User: What surface does this antibody Fv cover on YacC, an uncharacterized protein from Escherichia coli O6:H1?

Target: YALSESEAEDMADLTAVFVFLKNDCGYQNLPNGQIRRALVFFAQQNQWDLSNYDTFDMKALGEDSYRDLSGIGIPVAKKCKALARDSLSLLAYVK

Starting design: VH: QVQLVQSGAEVKKPGASVKVSCKAFGYGFIFSYIHWVRQAPGQGLEWVGWIILVFGYTNYAQKFQGRVTMTRDTSISTAYMELSRLRSDDTAVYYCARIHLSPRKLSIWGQGTMVTVSS VL: DIQMTQSPSSVSASVGDRVTIACRASESISNYLNWYQQRPGKAPQLLIYAASRLRSGVPSRFSGSGSGTDFTLTINSLQPEDFATYYCQQSYSLPWTFGGGTKLEIK

Co-folded model of the target and the binder:
Amino acid sequence: YALSESEAEDMADLTAVFVFLKNDCGYQNLPNGQIRRALVFFAQQNQWDLSNYDTFDMKALGEDSYRDLSGIGIPVAKKCKALARDSLSLLAYVK
Amino acid sequence: QVQLVQSGAEVKKPGASVKVSCKAFGYGFIFSYIHWVRQAPGQGLEWVGWIILVFGYTNYAQKFQGRVTMTRDTSISTAYMELSRLRSDDTAVYYCARIHLSPRKLSIWGQGTMVTVSS
Amino acid sequence: DIQMTQSPSSVSASVGDRVTIACRASESISNYLNWYQQRPGKAPQLLIYAASRLRSGVPSRFSGSGSGTDFTLTINSLQPEDFATYYCQQSYSLPWTFGGGTKLEIK
């Protein structure tokens, strides 16, 4: 069962979260490879089929998600705390 | 596939409050908006507000400001809408709908919760 | 608030007909316009987003067009399952607002 449009958008959101942590929250040394492995692990935990992943414009989706995340009217420090709380454990599974 | 399941129908008297739940199944939807939209019998759709689940950050339509509160419990993947000081013209089906951080569309809808306000 | 004016409020048509529904915004919303289909007793379903992009699985007889303030939904070769109410909705700025709806009735 191929990845749905909604599932692709969820992958893009999680990508944007990791990019925000890296660029805006002081996690600048996060390896891109570890981020990619965390995204695959997340998809596997949800039993998503990534066979059609390349049919989505994932770069454009991720950039849109990052822009909207950045534009939310909350202090960056609060964003960083909440996003780290809810996403960094995925990185621990894929070191 | 992601699915939104709402709490059951409610009958309330004027002046009371109602709290509707919206539970997400399918995975970590924490990085999304939950929008609330209502529809009075025989009428169109009306946007009530949204909550960003990861932050608990909300925005309400001016019409509902001061009467609506949107909350969430991320441990059970559930969003809530509470509407207070109910009037008869609050009788409607209340829908929750999910949007990702982008692209600004309501692609996944709950089944709706009928709220009837009568004396 | 951006007001969305939808016309007609209802239309009667036969299977096979072409139906066009109009939606006008009170100010420019670029292409941030969605269309929803709502069958009786059901939740709305996303049909078209970004003015003209069909959601995956929507039949090609549906099309959307427009930009700025004036938008249309077109149904070519109307089918019995298209009996529903259609809503436009702007996602340009909060609060998000809907058109009043167009009820499509089959003769």

Advisor: It covers a mostly helical face. Heavy-chain CDR3 meets an acidic stretch that includes target Glu5, Glu9, Asp10 and Asp13, while heavy-chain CDR1 and CDR2 cover hydrophobic residues such as target Val17, Leu69, Ile72, Ile74 and Leu83. Numbering runs sequentially along each chain. All structures and binding effects here are computed, not measured.

User: What does heavy-chain F29S/L53P/L101F do, together with light-chain L94T?

Advisor: Of these, only heavy-chain Leu101 has steady contacts, with target Asp13 and Ser65. The mutant is predicted to bind more tightly and becomes the running best. The phenylalanine keeps those contacts and adds target Leu69 and Ile72. Its larger ring plausibly covers more hydrophobic surface, though no substitution is isolated.

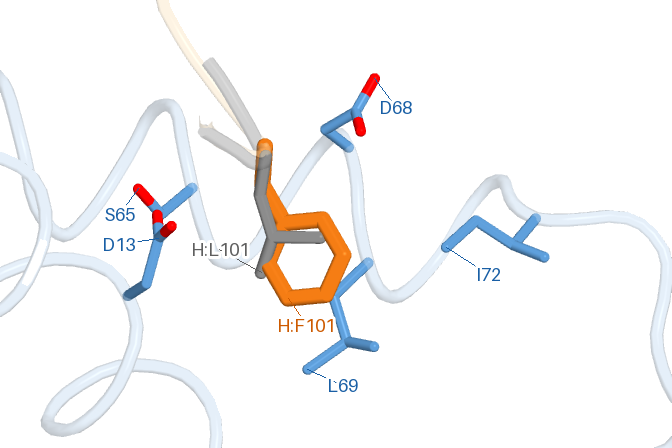
Heavy-chain L101F near target Asp13, Leu69 and Ile72, with the old side chain gray, the new one orange and target residues blue. The close-ups each come from a single predicted structure, whose polar contacts are dashed; a bond that most other predictions lack is treated as absent in the text.

User: What about heavy-chain H100R/F101L/K105R?

Advisor: The histidine touches target Ser6, Glu9, Asp10 and Asp13, the phenylalanine reaches Leu69 and Ile72, and the lysine pairs with Glu5 and Glu9. This scores below the running best. Heavy-chain Arg100 forms salt bridges, but Leu101 only grazes the target and Arg105 pairs with target Glu9 alone. The losses may outweigh the gain.

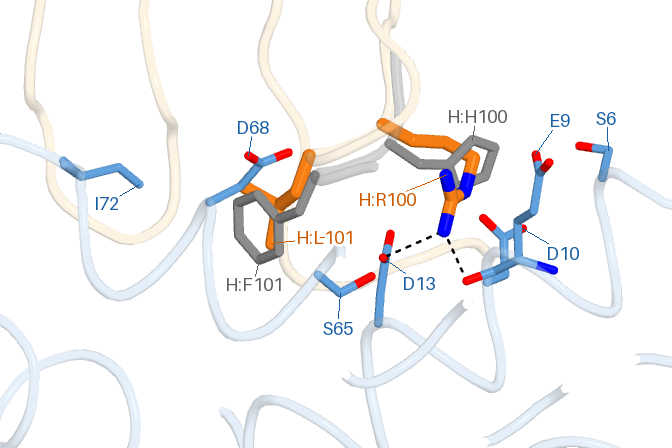
Heavy-chain H100R/F101L near target Glu9, Asp10, Asp13 and Ile72.

User: And heavy-chain Y33I/I99S/H100R?

Advisor: The tyrosine skims target Ile72, the isoleucine has no lasting contact, and the histidine lies on the acidic stretch. The modelled interaction gets stronger, making this the running best. Heavy-chain Arg100 forms salt bridges with target Glu9 and Asp10, while the other new residues make no steady contact. Charge pairing could help, as could reshaping of the loops.

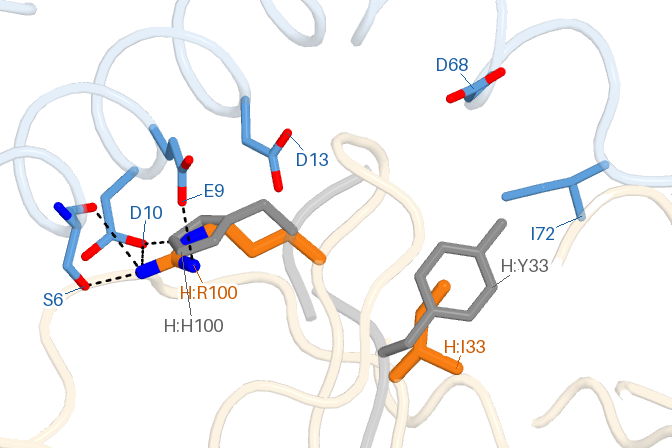
Heavy-chain Y33I/H100R with target Glu9, Asp10 and Ile72.

User: How does heavy-chain V54M/R100H fare?

Advisor: The valine rests against target Ala82 and Asp86, and the arginine holds those salt bridges. The prediction is about level, so the running best stays. Methionine touches target Leu83 and Asp86, and histidine hydrogen-bonds to Ser6 and Asp10, suggesting that polar contacts can stand in for the bridges.

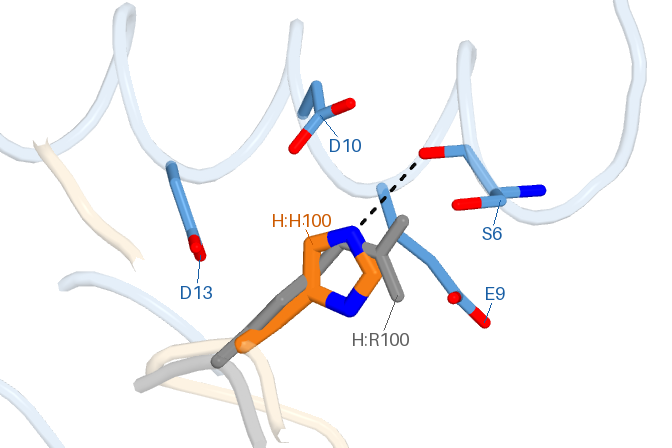
Heavy-chain R100H beside target Ser6, Glu9, Asp10 and Asp13.

User: What happens with heavy-chain G28Y/V54F/F55E/F101R?

Advisor: The glycine brushes target Asp10, Asn46 and Trp48, and the valine meets Ala82 and Asp86. Heavy-chain Phe55 nestles among target Leu69, Ile74, Lys79, Ala82 and Leu83, with heavy-chain Phe101 on target Leu69 and Ile72. The mutant is predicted to bind far worse, and no reliable pose emerges. Putting charges in place of both rings probably disrupts hydrophobic packing.

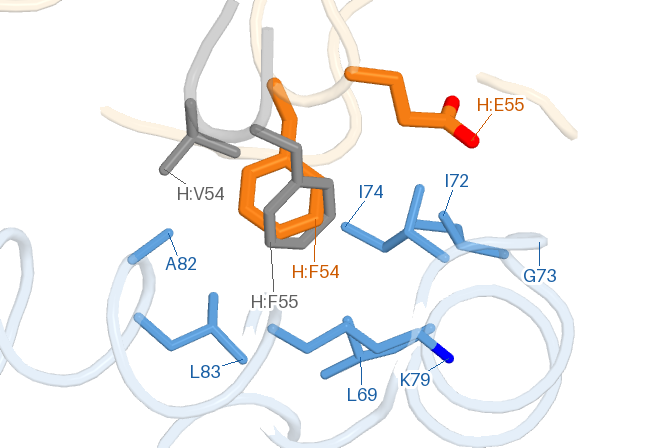
Heavy-chain V54F/F55E with target Leu69, Ile74, Ala82 and Leu83.

User: And heavy-chain F55E/R100K?

Advisor: The phenylalanine fills that hydrophobic patch, and the arginine pairs with target Glu9 and Asp10. This comes out far behind in the prediction, with no dependable placement of the antibody. Since lysine preserves the positive charge, glutamate in a nonpolar site is the likelier cause.

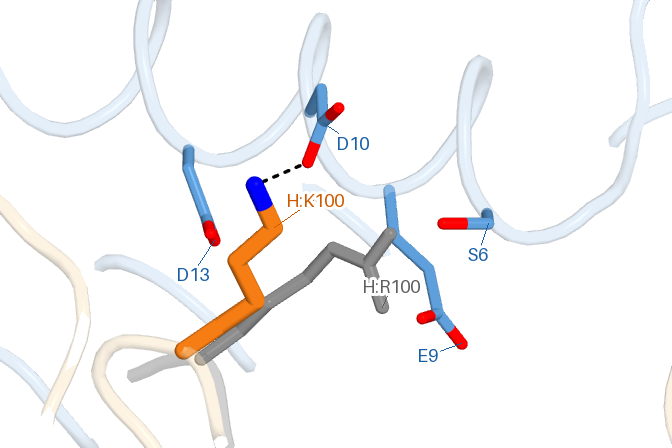
Heavy-chain R100K with target Ser6, Glu9, Asp10 and Asp13.

User: What of heavy-chain F31V/I52D/Y57L/R100S?

Advisor: The phenylalanine covers target Val17, Leu83 and Asp86, the isoleucine and tyrosine meet the loop around Ile72, and the arginine faces the acidic stretch. The mutant scores far below the running best. Its pose is too uncertain to read, but losing two rings and placing a charge by target Ile72 could both hurt.

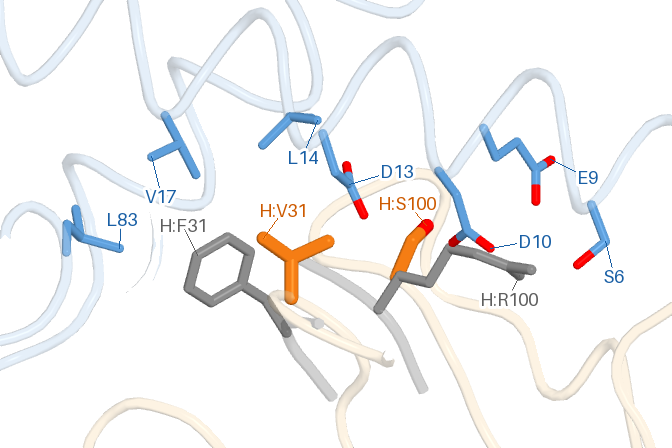
Heavy-chain F31V/R100S with target Glu9, Asp10, Val17 and Leu83.

User: How about heavy-chain G28A/R100Y/F101L?

Advisor: The glycine makes only glancing contacts, the arginine bridges to target Glu9 and Asp10, and the phenylalanine touches Asp13, Leu69 and Ile72. Predicted binding hardly changes, and the running best stands. Tyrosine lies along the acidic stretch, leucine keeps the backbone hydrogen bond to target Asp13, and heavy-chain Tyr27 and Ser29 gain bonds to target Asp10, perhaps compensating.

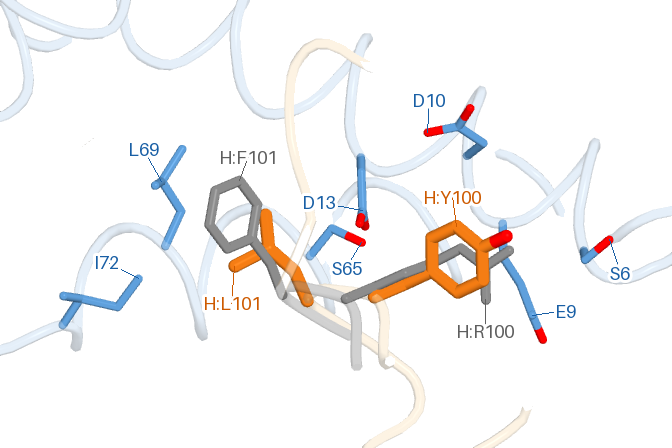
Heavy-chain R100Y/F101L near target Glu9, Asp13 and Leu69.

User: What does heavy-chain S29R/R100A/S102N do?

Advisor: Heavy-chain Ser29 grazes target Asp10, the arginine holds its bridges, and heavy-chain Ser102 hydrogen-bonds to target Asp68. It scores about level with the running best and is set aside. Alanine makes little contact and asparagine packs without that bond, but heavy-chain Arg29 pairs with target Asp10, possibly offsetting both.

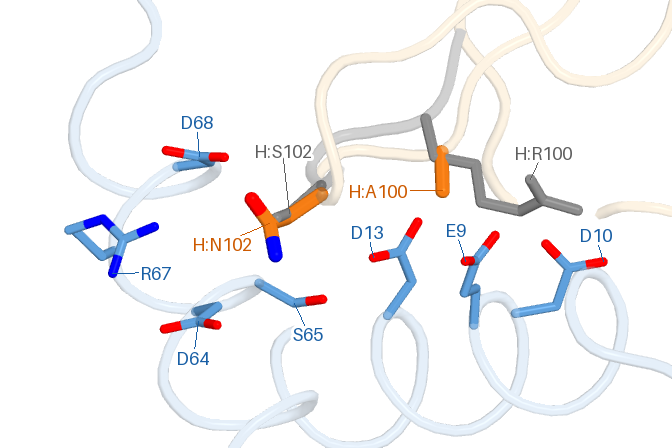
Heavy-chain R100A/S102N near target Asp10, Asp64 and Asp68.

User: And heavy-chain F31Y/R100A?

Advisor: The phenylalanine sits on target Val17, Leu83 and Asp86, and the arginine on the acidic stretch. This comes out slightly ahead in the prediction and becomes the running best. Tyrosine stays against target Val17 and Leu83 and hydrogen-bonds to Ser87. Alanine scarcely touches, while heavy-chain Lys105 regains its bridge to target Glu5. The added hydroxyl may help, though its effect is not isolated.

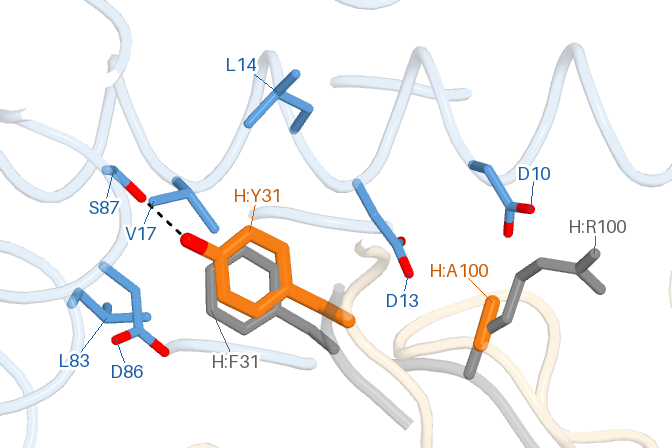
Heavy-chain F31Y/R100A with target Asp10, Val17, Leu83 and Ser87.

User: What about heavy-chain I30T/Y57I?

Advisor: The isoleucine leans on target Phe42, and the tyrosine on Ile72 and Ile74. The modelled interaction gets much weaker. Threonine meets target Asp86 instead, the new isoleucine reaches only Ile74, and heavy-chain Phe101 loses its backbone bond to target Asp13. The smaller side chains may let the antibody shift.

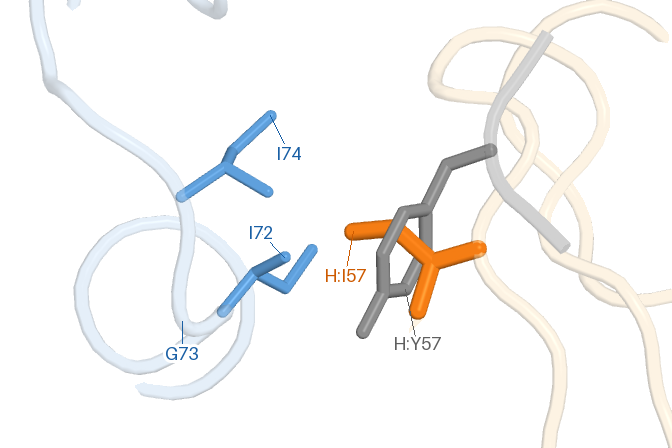
Heavy-chain Y57I beside target Ile72, Gly73 and Ile74.

User: How does heavy-chain G28A/Y31F/A100R compare?

Advisor: The glycine skims target Asn46, the tyrosine bonds to Ser87, and the alanine brushes Asp10 and Asp13. The prediction is roughly a tie, leaving the running best in place. Heavy-chain Ala28 touches target Trp48, and the Ser87 bond disappears. Heavy-chain Arg100 recovers its salt bridges as Arg98 and Lys105 each lose one, so these side chains may compete for the same acidic stretch.

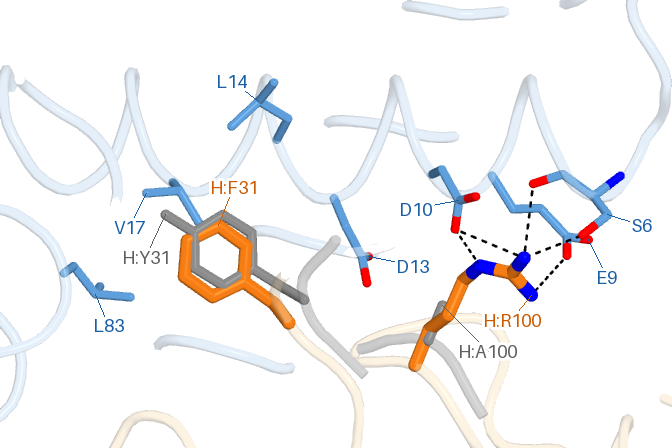
Heavy-chain Y31F/A100R with target Glu9, Asp10, Val17 and Leu83.

User: And heavy-chain S29V/I108N?

Advisor: The serine lightly touches target Phe42, and the isoleucine Ser6. Predicted binding is about the same, so neither substitution is kept. Valine grazes target Asp10 and asparagine has no steady partner, as suits peripheral positions. Heavy-chain Lys105 loses its bridge to target Glu5 without evident cost.

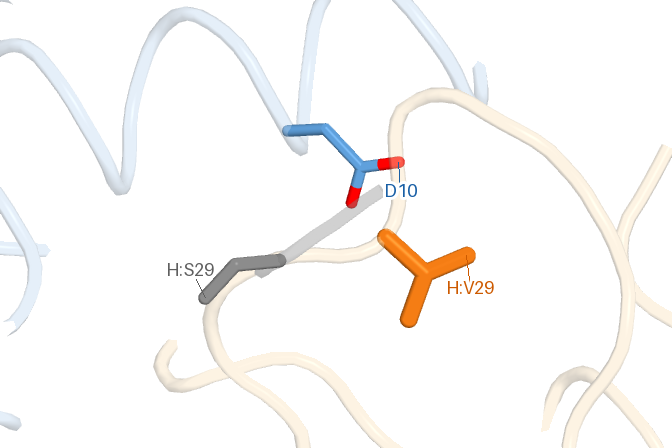
Heavy-chain S29V near target Asp10, with the old binder laid onto the new pose.

User: What happens with heavy-chain Y31F/Y57K?

Advisor: The first tyrosine bonds to target Ser87, and the second covers Ile72 and Ile74. The modelled interaction holds steady, and the running best remains. Phenylalanine keeps the hydrophobic packing without the bond. Lysine lies against target Ile74 and hydrogen-bonds to the Gly73 backbone, while heavy-chain Phe55 picks up target Ile72. A long side chain with a polar tip can apparently replace this ring.

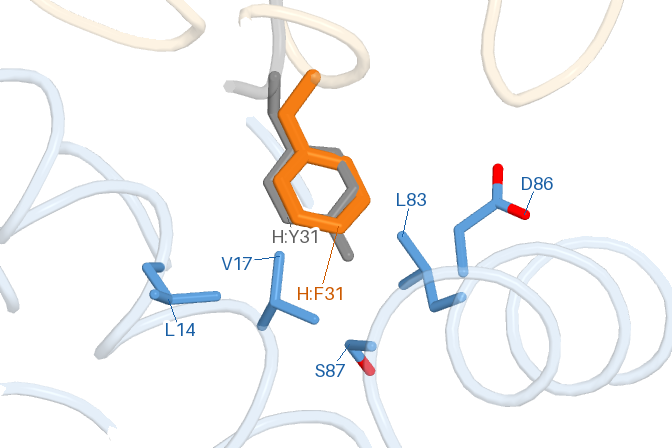
Heavy-chain Y31F among target Leu14, Val17, Leu83 and Ser87.

User: What of heavy-chain V54H/Y57S/R98Y?

Advisor: The valine contacts target Ala82, Leu83 and Asp86, the tyrosine covers Ile72 and Ile74, and the arginine pairs with Asp10. This is predicted to bind much more weakly. Histidine hydrogen-bonds to target Asp86, serine touches only Ile74, and the new tyrosine offers Asp10 a neutral hydrogen bond. Reduced loop coverage and the lost charge may both contribute.

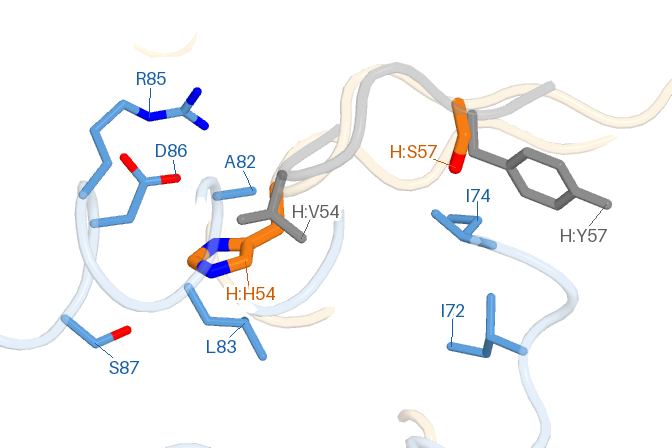
Heavy-chain V54H/Y57S with target Ile72, Ile74, Leu83 and Asp86.

User: And heavy-chain Y57V/P103K?

Advisor: The tyrosine spans target Ile72 and Ile74, and the proline rests on Glu9. The mutant scores far below the running best. Valine reaches only target Ile74. Lysine gains a salt bridge to target Asp64, but heavy-chain Ser102 and Arg104 lose their bonds to target Asp68. Either the short valine or a loop rearranged without its proline could be responsible.

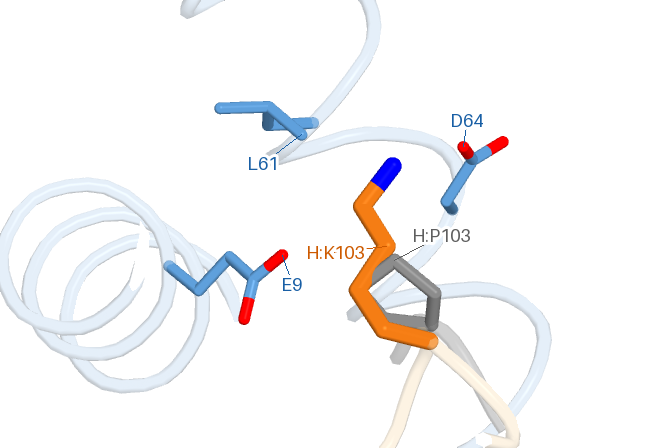
Heavy-chain P103K near target Glu9, Leu61 and Asp64.

User: How about heavy-chain Y31F/K105R?

Advisor: The tyrosine bonds to target Ser87, and the lysine bridges Glu5 and Glu9. This is predicted to bind worse. Phenylalanine packs without the bond, and arginine pairs only with target Glu9. Heavy-chain Y31F is tolerated in other mutants, which points toward K105R. Yet losing the bridge to target Glu5 is also tolerated elsewhere, so the contacts don't fully explain this.

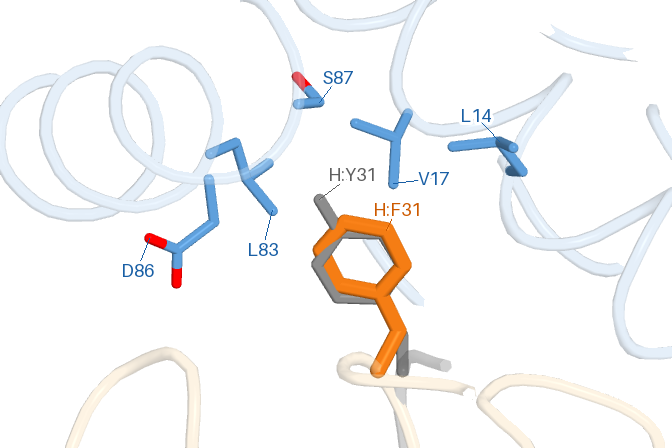
Heavy-chain Y31F beside target Val17, Leu83 and Ser87.

User: Which design is best overall?

Advisor: It carries heavy-chain F29S/F31Y/Y33I/L53P/I99S/H100A/L101F and light-chain L94T. It is predicted to bind far better than the start, with a confidently modelled interface.

Its sequence: VH: QVQLVQSGAEVKKPGASVKVSCKAFGYGSIYSIIHWVRQAPGQGLEWVGWIIPVFGYTNYAQKFQGRVTMTRDTSISTAYMELSRLRSDDTAVYYCARSAFSPRKLSIWGQGTMVTVSS VL: DIQMTQSPSSVSASVGDRVTIACRASESISNYLNWYQQRPGKAPQLLIYAASRLRSGVPSRFSGSGSGTDFTLTINSLQPEDFATYYCQQSYSTPWTFGGGTKLEIK

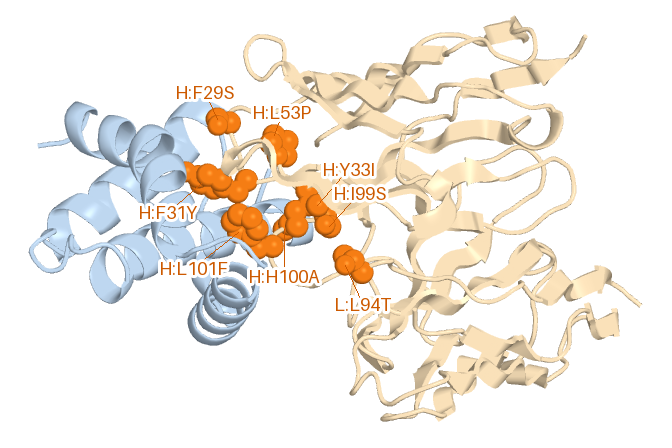
The whole final complex, with the target pale blue, the binder pale orange and side chains that differ from the start as orange spheres.

User: So what does this target want from a binder?

Advisor: The predictions favor aromatic rings on its hydrophobic surface: heavy-chain Phe55 among target Leu69, Ile74 and Leu83, heavy-chain Phe101 on target Leu69 and Ile72, and tyrosine or phenylalanine at heavy-chain position 31 over target Val17 and Leu83. By the target's Ile72 loop, they favor heavy-chain Ile52 and a long, polar-tipped tyrosine or lysine at position 57.

The acidic residues are met by heavy-chain Arg98, Arg104 and Lys105, supported by Ser102 and Pro103. More positive charge is not automatically better, since heavy-chain position 100 accepts alanine, histidine or tyrosine as well as arginine.

Because substitutions come in groups, individual blame remains an inference. Still, the predictions argue against acidic residues at heavy-chain positions 52 and 55, short or branched aliphatic side chains at 57, and arginine in place of Lys105.